A phenylalanine on a helix, met by several nanobody side chains at once, is the landmark of this site. The target is a PIN family toxin component of a toxin-antitoxin system from a Chlorobiales bacterium. Everything said here about structures and binding comes from computation, with nothing measured.

Target sequence: MKNYQIVVDTNVVISGVRSKDGASALLLERIGQANFTLNISIQLFLEYEEKLHEKTNLEKDEIEKLLAFIFGHATIYESVTRRRPLLSDADDEMIAELALEAKCDAIVTYNKRHFKEIEKFGIEVLNAKECLQQIGVIT

Starting nanobody: EVQLVESGGGQVETGGSLRLSCQASGSTSSLSMMAWFRQRPGKEREFVATIFGSTGVTTYGSSVKGRFTISRDNAKSTVYLQMNSLKPEDTAVYYCYASEGTEESWGQGTQVTVSS

This is the structural model for those sequences.
Amino acid sequence: MKNYQIVVDTNVVISGVRSKDGASALLLERIGQANFTLNISIQLFLEYEEKLHEKTNLEKDEIEKLLAFIFGHATIYESVTRRRPLLSDADDEMIAELALEAKCDAIVTYNKRHFKEIEKFGIEVLNAKECLQQIGVIT
Amino acid sequence: EVQLVESGGGQVETGGSLRLSCQASGSTSSLSMMAWFRQRPGKEREFVATIFGSTGVTTYGSSVKGRFTISRDNAKSTVYLQMNSLKPEDTAVYYCYASEGTEESWGQGTQVTVSS
């Protein structure tokens, strides 16, 4: 069975760290446990690291352990081909370009409005709860 | 700014071993992570291994896990890639990578060729 291919926006990672009982946290816990594959680029990794330092109280070693866990279970892209802009925000464009390059089934984000233009390429735009429902982890 | 120089590449037979080195110079005191990527003929550059700066935690790409080992010598500002049980599909240019915050650096690459 083909795993569900996703890209996770940084705000979902931050939410999962800041609220241990929520859908974002559950999604992060299920990385590596089947039902989906995370796709990440170096640029997205650098944004994760930056925002984890800025917006959470995790210590440096805790951030490094989380990132190493993600790297060990994700498909990693050194870079993605820049395309003509589809979106107005450069950080959102990076996520959209990765999702296109990886031929993902979904982008998981709390800023769904920002990714509306990508849906025409057959990529769903879901929040963490919707993603968990899609992959059968919750009802 | 960090400058990275790879060495240790060469030609080896299937089943053999090589050890790559990546020497970092410049402002190296706060590197977040160092990594190896490779570019096989006709393919995009792909992740091989990483080592994180403060914890020393390592992670490997699935195609090399169990055969390759990344390590570092902080006194020499050097990261190593020990490559064992080499296969022809490991033939590639191997690139050293380092990041510190938002800055990233790449080495020039070193060729590894694994013959039958």

Numbering runs sequentially along each chain, with no antibody scheme. The landmark is the target's Phe71, touched by the binder's Phe47, Thr50 and Thr59. Each round changes the binder and is compared with the reference, the best design so far. In the rounds, three-letter names denote target residues unless assigned to the binder.

Q: Round 1 changes serine 54 to tyrosine in CDR2, where the serine hydrogen bonds to Glu64 through side chain and backbone. What happens?

A: Predicted binding is improved, and this becomes the reference. Tyrosine keeps the backbone bond and lies against Lys60 and Asp61, which may outweigh the lost side-chain bond.

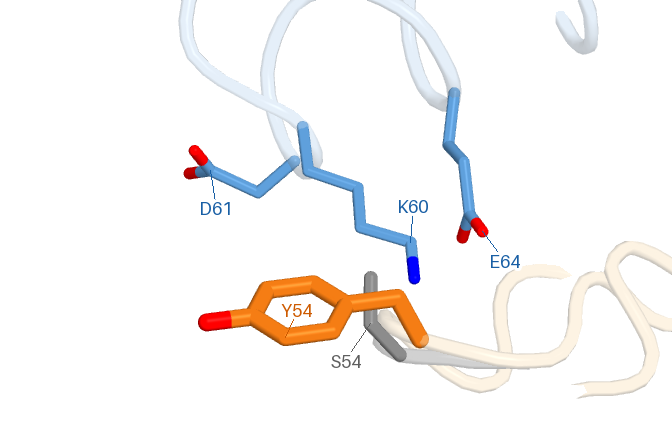
Serine 54 to tyrosine near Lys60, Asp61 and Glu64, with the old side chain gray, the new one orange and target residues blue. Here and below, any dashes link polar atoms that lie close in one sampled model; the text follows the consensus of the predictions, so the two can differ.

Q: Phenylalanine 52, in CDR2, rests against Phe45, Glu64, Leu67 and Ala68. What does changing it to alanine do?

A: Predicted affinity falls steeply, and no reliable pose emerges. A methyl group presumably cannot fill this largely hydrophobic space.

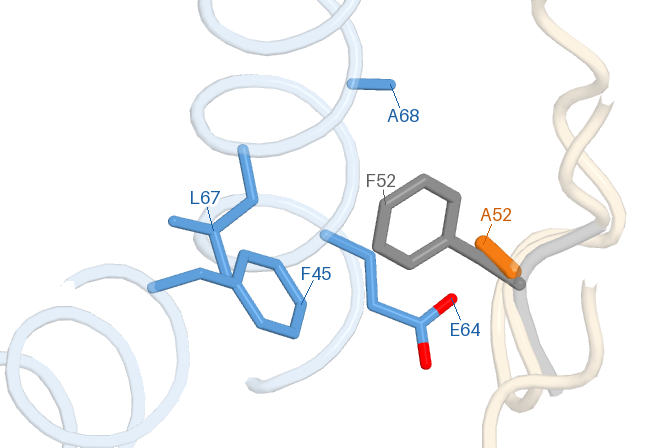
Phenylalanine 52 to alanine, overlaid on the earlier pose, with Phe45, Glu64, Leu67 and Ala68.

Q: What about phenylalanine 52 to tyrosine, in that same space, with tyrosine 54 to histidine beside Lys60 and Asp61?

A: Predicted binding is reduced. The tyrosine bonds to Glu49 but leaves Ala68, the histidine bonds to Asp61 and Glu64, and the binder's Thr55 loses packing. The new hydrogen bonds may not repay the disturbed fit, though either change could be responsible.

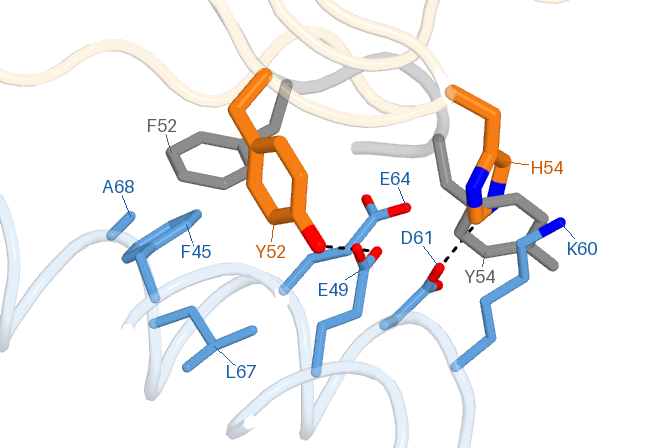
Phenylalanine 52 to tyrosine and tyrosine 54 to histidine, with Phe45, Glu49, Lys60, Asp61 and Glu64.

Q: Threonine 102, in CDR3, has no lasting target contact. How does threonine 102 to arginine fare?

A: It is predicted to stabilize the complex and is carried forward. Arginine lies along Leu46 and Glu47 and forms a salt bridge with Glu50, while the binder's Glu104 gains contact with Leu46. Its length and charge seem suited to this acidic stretch.

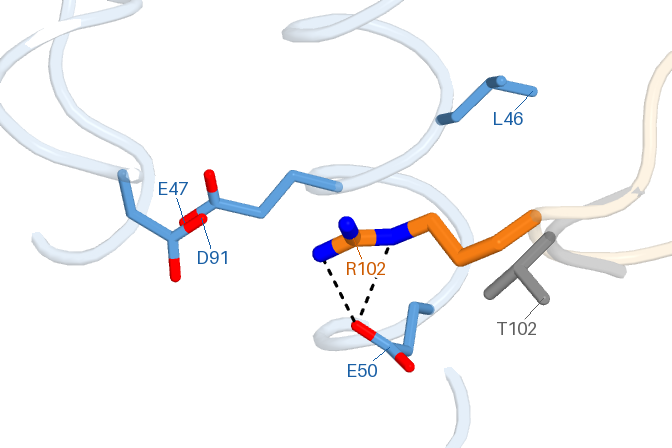
Threonine 102 to arginine, with Leu46, Glu47 and Glu50.

Q: Round 5 changes methionine 33 to leucine, in CDR1 against Phe45, and arginine 102 to leucine, at the Glu50 salt bridge. What follows?

A: The pair is predicted to be very harmful. The leucines still touch Phe45 and Leu46 respectively, but the salt bridge and Glu47 contact vanish, and the binder's Trp106 leaves Ile42. Lost charge is a plausible cause, although position 33 may contribute.

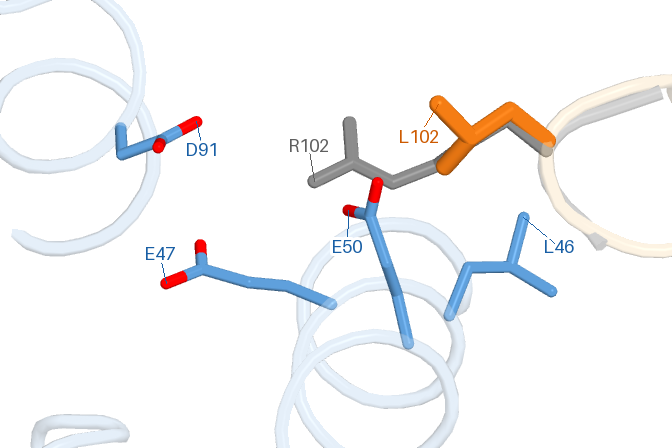
Arginine 102 to leucine, with Leu46, Glu47 and Glu50.

Q: Threonine 59 (CDR2) sits on Phe71 and Gly72, and glutamate 104 (CDR3) on Leu46. What if they become lysine and threonine, respectively?

A: Predicted binding is greatly reduced, with no dependable placement of the nanobody. A long, charged lysine may fit poorly against that flat, uncharged surface, but the two effects cannot be separated.

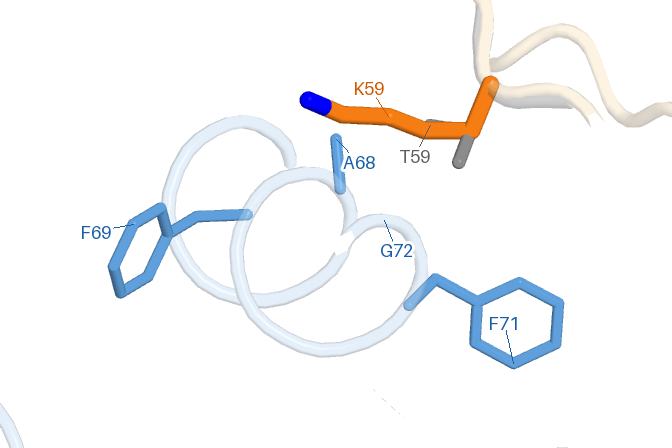
Threonine 59 to lysine, overlaid on the earlier pose, with Ala68, Phe69, Phe71 and Gly72.

Q: How does valine 57 to aspartate go, at a CDR2 position touching Ala68?

A: Predicted binding is essentially unchanged, so the reference stays. Aspartate trades Ala68 for a salt bridge with Lys65, perhaps an even exchange given the cost of taking charges out of water.

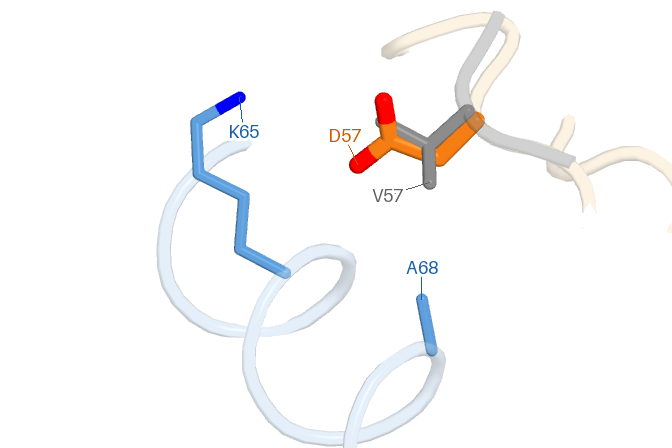
Valine 57 to aspartate, with Lys65 and Ala68.

Q: Glycine 56 (CDR2) grazes Glu64, and glycine 101 (CDR3) grazes Leu46 and Glu49. What comes of glycine 56 to methionine with glycine 101 to aspartate?

A: They are predicted to destabilize the complex. Neither side chain finds a steady partner, and the binder's Arg102 slips off Glu47. The loops may need glycine's flexibility, or the acidic surface may repel aspartate.

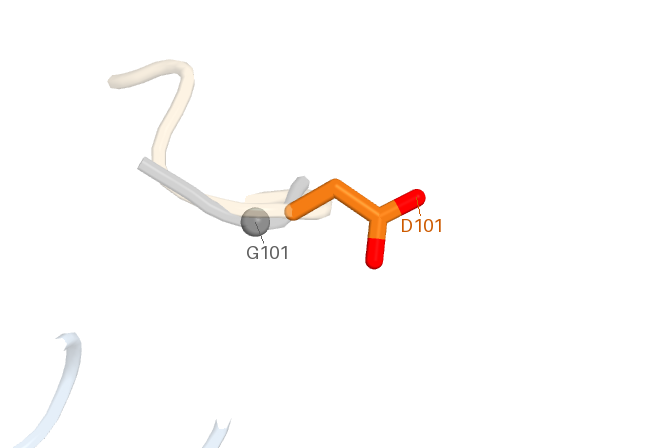
Glycine 101 to aspartate, with no target residue near enough to draw.

Q: Round 9 combines valine 57 to aspartate, by Ala68, with serine 99 to asparagine, in CDR3 and just brushing Leu46. What is the result?

A: Predicted affinity rises, and both changes enter the reference. Asparagine rests on Leu46 and hydrogen bonds to Glu49, while aspartate only skims Lys65 and Ala68. Since aspartate alone made no difference, asparagine probably supplies the gain.

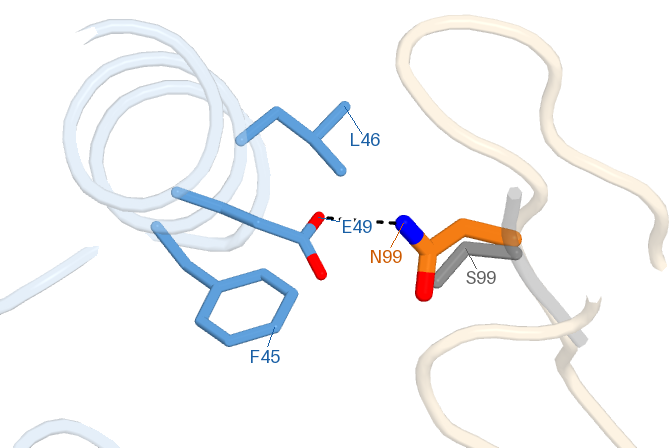
Serine 99 to asparagine, with Phe45, Leu46 and Glu49.

Q: Arginine 102 touches Leu46, Glu47 and Glu50, and glutamate 104 touches Leu46. What about arginine 102 to lysine with glutamate 104 to isoleucine?

A: Predicted affinity falls sharply. Both still reach Leu46 and the salt bridge survives, with only the Glu47 contact lost. These contacts hardly explain so large a drop; arginine's broad tip or the glutamate itself may matter.

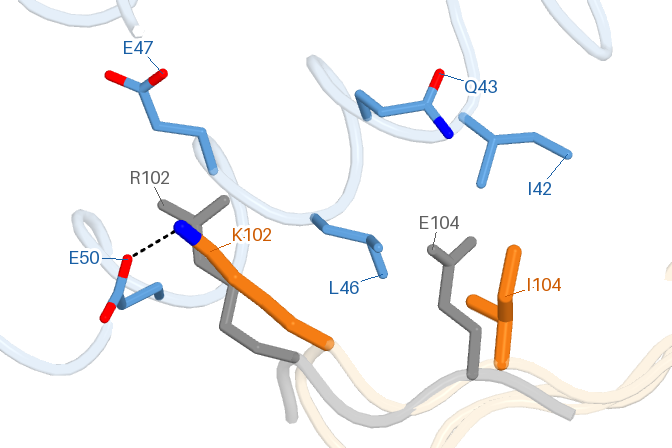
Arginine 102 to lysine and glutamate 104 to isoleucine, with Leu46, Glu47 and Glu50.

Q: Methionine 34 (CDR1) has no steady target contact, while tyrosine 54 now covers Lys60, Asp61 and Glu64. How do methionine 34 to isoleucine and tyrosine 54 to arginine fare?

A: Together they are predicted to be helpful, and both are kept. Isoleucine makes no steady contact either. Arginine holds Lys60 and Glu64 despite sharing the lysine's charge, and the binder's Phe52 exchanges Leu67 for Phe71. The contacts offer no clear reason for the gain.

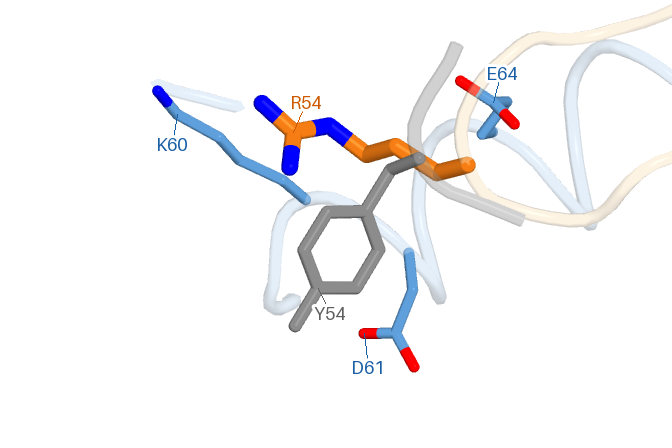
Tyrosine 54 to arginine, with Lys60, Asp61 and Glu64.

Q: What does asparagine 99 to arginine do, where the asparagine meets Leu46 and bonds to Glu49?

A: It is predicted to destabilize the complex severely. Arginine touches Phe45 and Leu46 and forms a salt bridge with Glu49, but the binder's Ser32, Tyr97 and Glu104 lose their contacts with Glu49, Ile42 and Leu46, respectively. Its bulk probably displaces these neighbours.

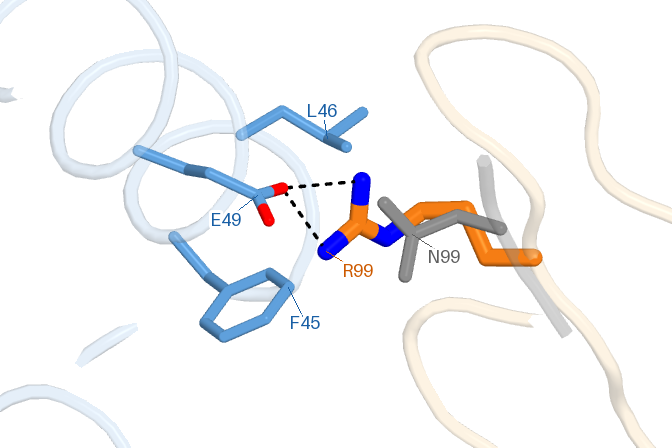
Asparagine 99 to arginine, with Phe45, Leu46 and Glu49.

Q: Phenylalanine 52 now touches Phe45, Glu64, Ala68 and Phe71, and arginine 54 touches Lys60 and Glu64. What if they become leucine and histidine, respectively?

A: Predicted binding is much reduced. Histidine adds Asp61, but leucine misses Phe71, and the binder's Asn99 loses its bond to Glu49. A missing ring would fit the alanine result, though histidine may share the blame.

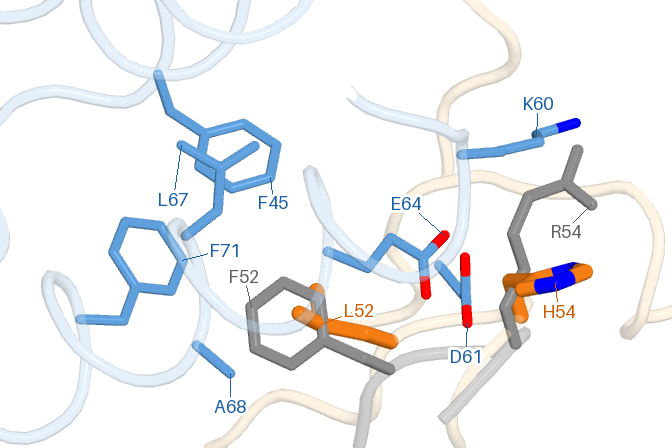
Phenylalanine 52 to leucine and arginine 54 to histidine, with Phe45, Lys60, Glu64 and Phe71.

Q: And arginine 54 to serine, restoring the original residue beside Lys60 and Glu64?

A: This is predicted to be harmless, with no gain, and the reference stands. Serine touches Lys60 and keeps the backbone bond to Glu64. Arginine thus seems dispensable, hinting that the binder's Ile34 contributed in round 11.

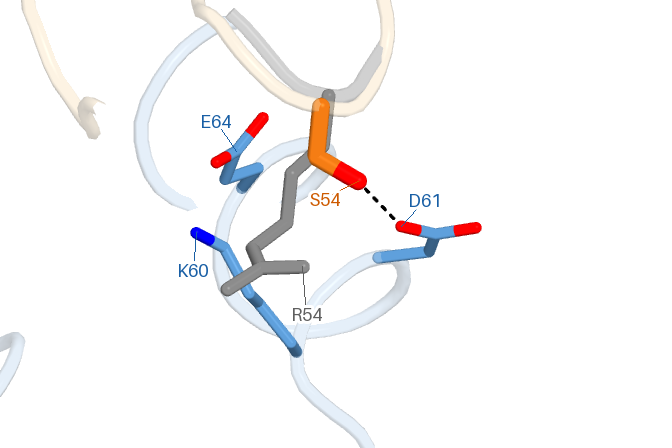
Arginine 54 to serine, with Lys60, Asp61 and Glu64.

Q: Round 15 changes glycine 53 to lysine, in CDR2 at the fringe of Glu64, and threonine 59 to valine, on Phe71 and Gly72. What happens?

A: Predicted affinity holds about level, and neither is kept. Lysine stays peripheral, while valine retains threonine's contacts and adds Ala68. Their similar shape likely explains the tolerance.

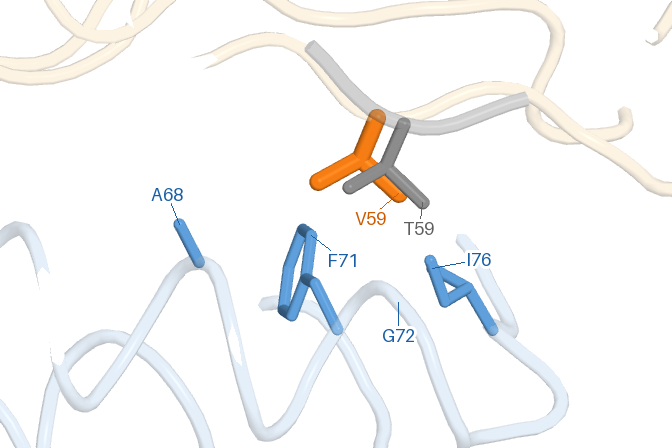
Threonine 59 to valine, with Ala68, Phe71 and Gly72.

Q: What of glycine 53 to aspartate, near Glu64, with asparagine 99 to leucine, at Leu46 and Glu49?

A: Predicted affinity drops a long way. Aspartate remains marginal. Leucine touches Phe45 and Leu46 but cannot bond to Glu49, and the binder's Ser32, Met33 and Tyr97 lose contacts. A disrupted polar network is a likely cause, though aspartate may also repel Glu64.

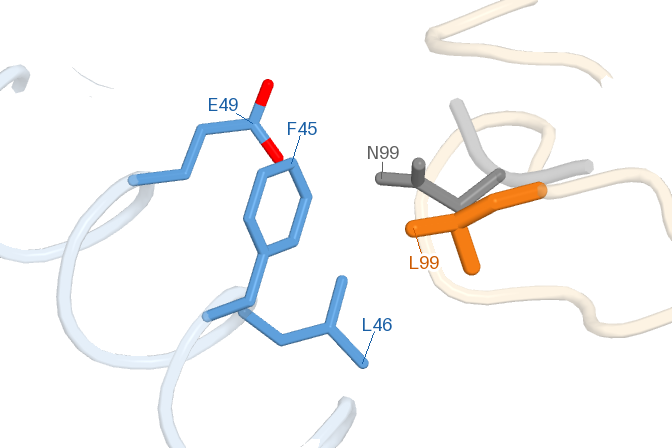
Asparagine 99 to leucine, with Phe45, Leu46 and Glu49.

Q: What does phenylalanine 52 to tyrosine do alone, among Phe45, Glu64, Ala68 and Phe71?

A: The change is predicted to be harmful. The ring loses Phe71 and gains no hydrogen bond, suggesting that a hydroxyl is awkward in this greasy space.

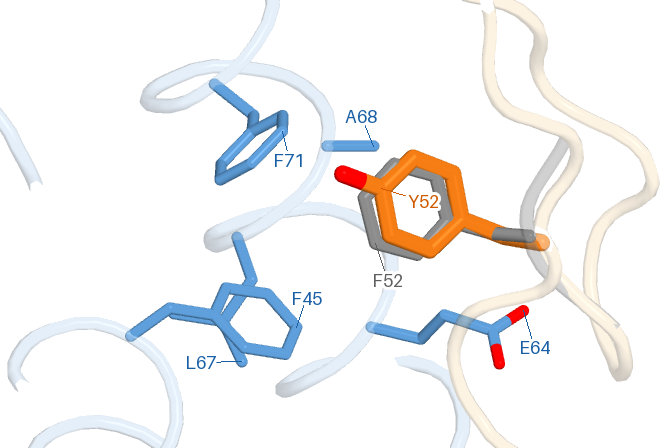
Phenylalanine 52 to tyrosine, with Phe45, Glu64, Ala68 and Phe71.

Q: Leucine 31, in CDR1, scarcely reaches Glu64. How does leucine 31 to phenylalanine fare?

A: Predicted binding is about unchanged, and the reference stays. The ring is equally peripheral, so it probably has little to add.

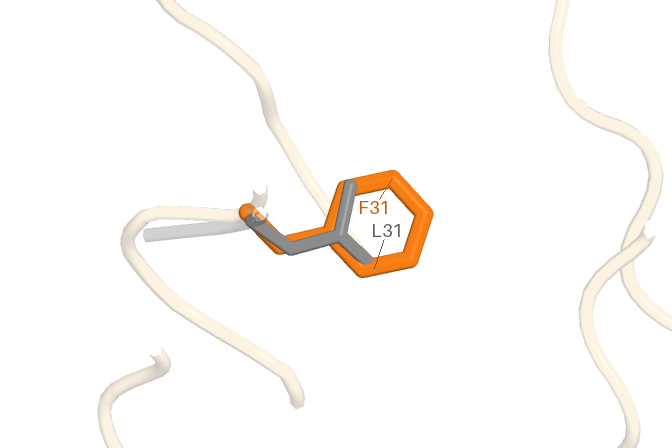
Leucine 31 to phenylalanine, with no target residue near enough to draw.

The best design is the reference from round 11, with a confidently modelled interface and predicted binding greatly improved over the start. It carries Ile34, Arg54, Asp57, Asn99 and Arg102.

Final nanobody: EVQLVESGGGQVETGGSLRLSCQASGSTSSLSMIAWFRQRPGKEREFVATIFGRTGDTTYGSSVKGRFTISRDNAKSTVYLQMNSLKPEDTAVYYCYANEGREESWGQGTQVTVSS

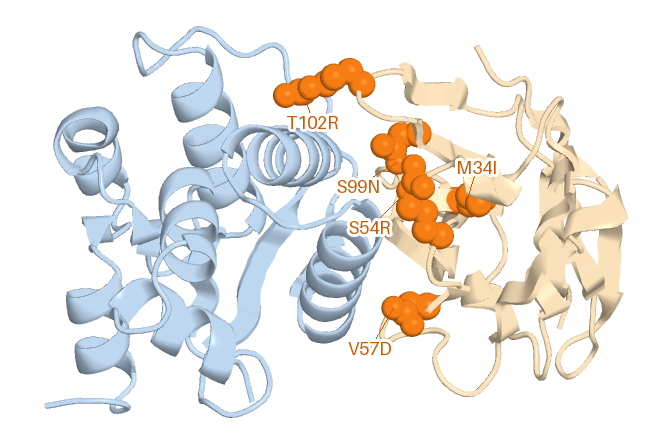
The final complex, with the target pale blue, the binder pale orange and side chains that differ from the start as orange spheres.

For this target, the predictions favor a hydrophobic centre with well-fitted polar edges. The binder's position 52 does best as phenylalanine, among the target's Phe45, Ala68 and Phe71, and position 59 appears to suit a compact threonine or valine. Along the target's Leu46, Glu49 and Glu50, they favor a modest hydrogen-bonding asparagine at binder position 99 and arginine at 102. Binder position 54 accepts several side chains while its backbone holds the target's Glu64. The binder's framework residues Phe37, Arg45, Phe47 and Trp106 cover the target's Ile42, Phe71, Ile76 and Glu78, but were never varied.

The predictions argue against shrinking the binder's Phe52 or adding a hydroxyl to it, and against bulk at 99, even when it brings a salt bridge. Replacing the binder's Arg102, Glu104, Gly56 or Gly101 also looks risky, although the evidence there comes only from paired changes.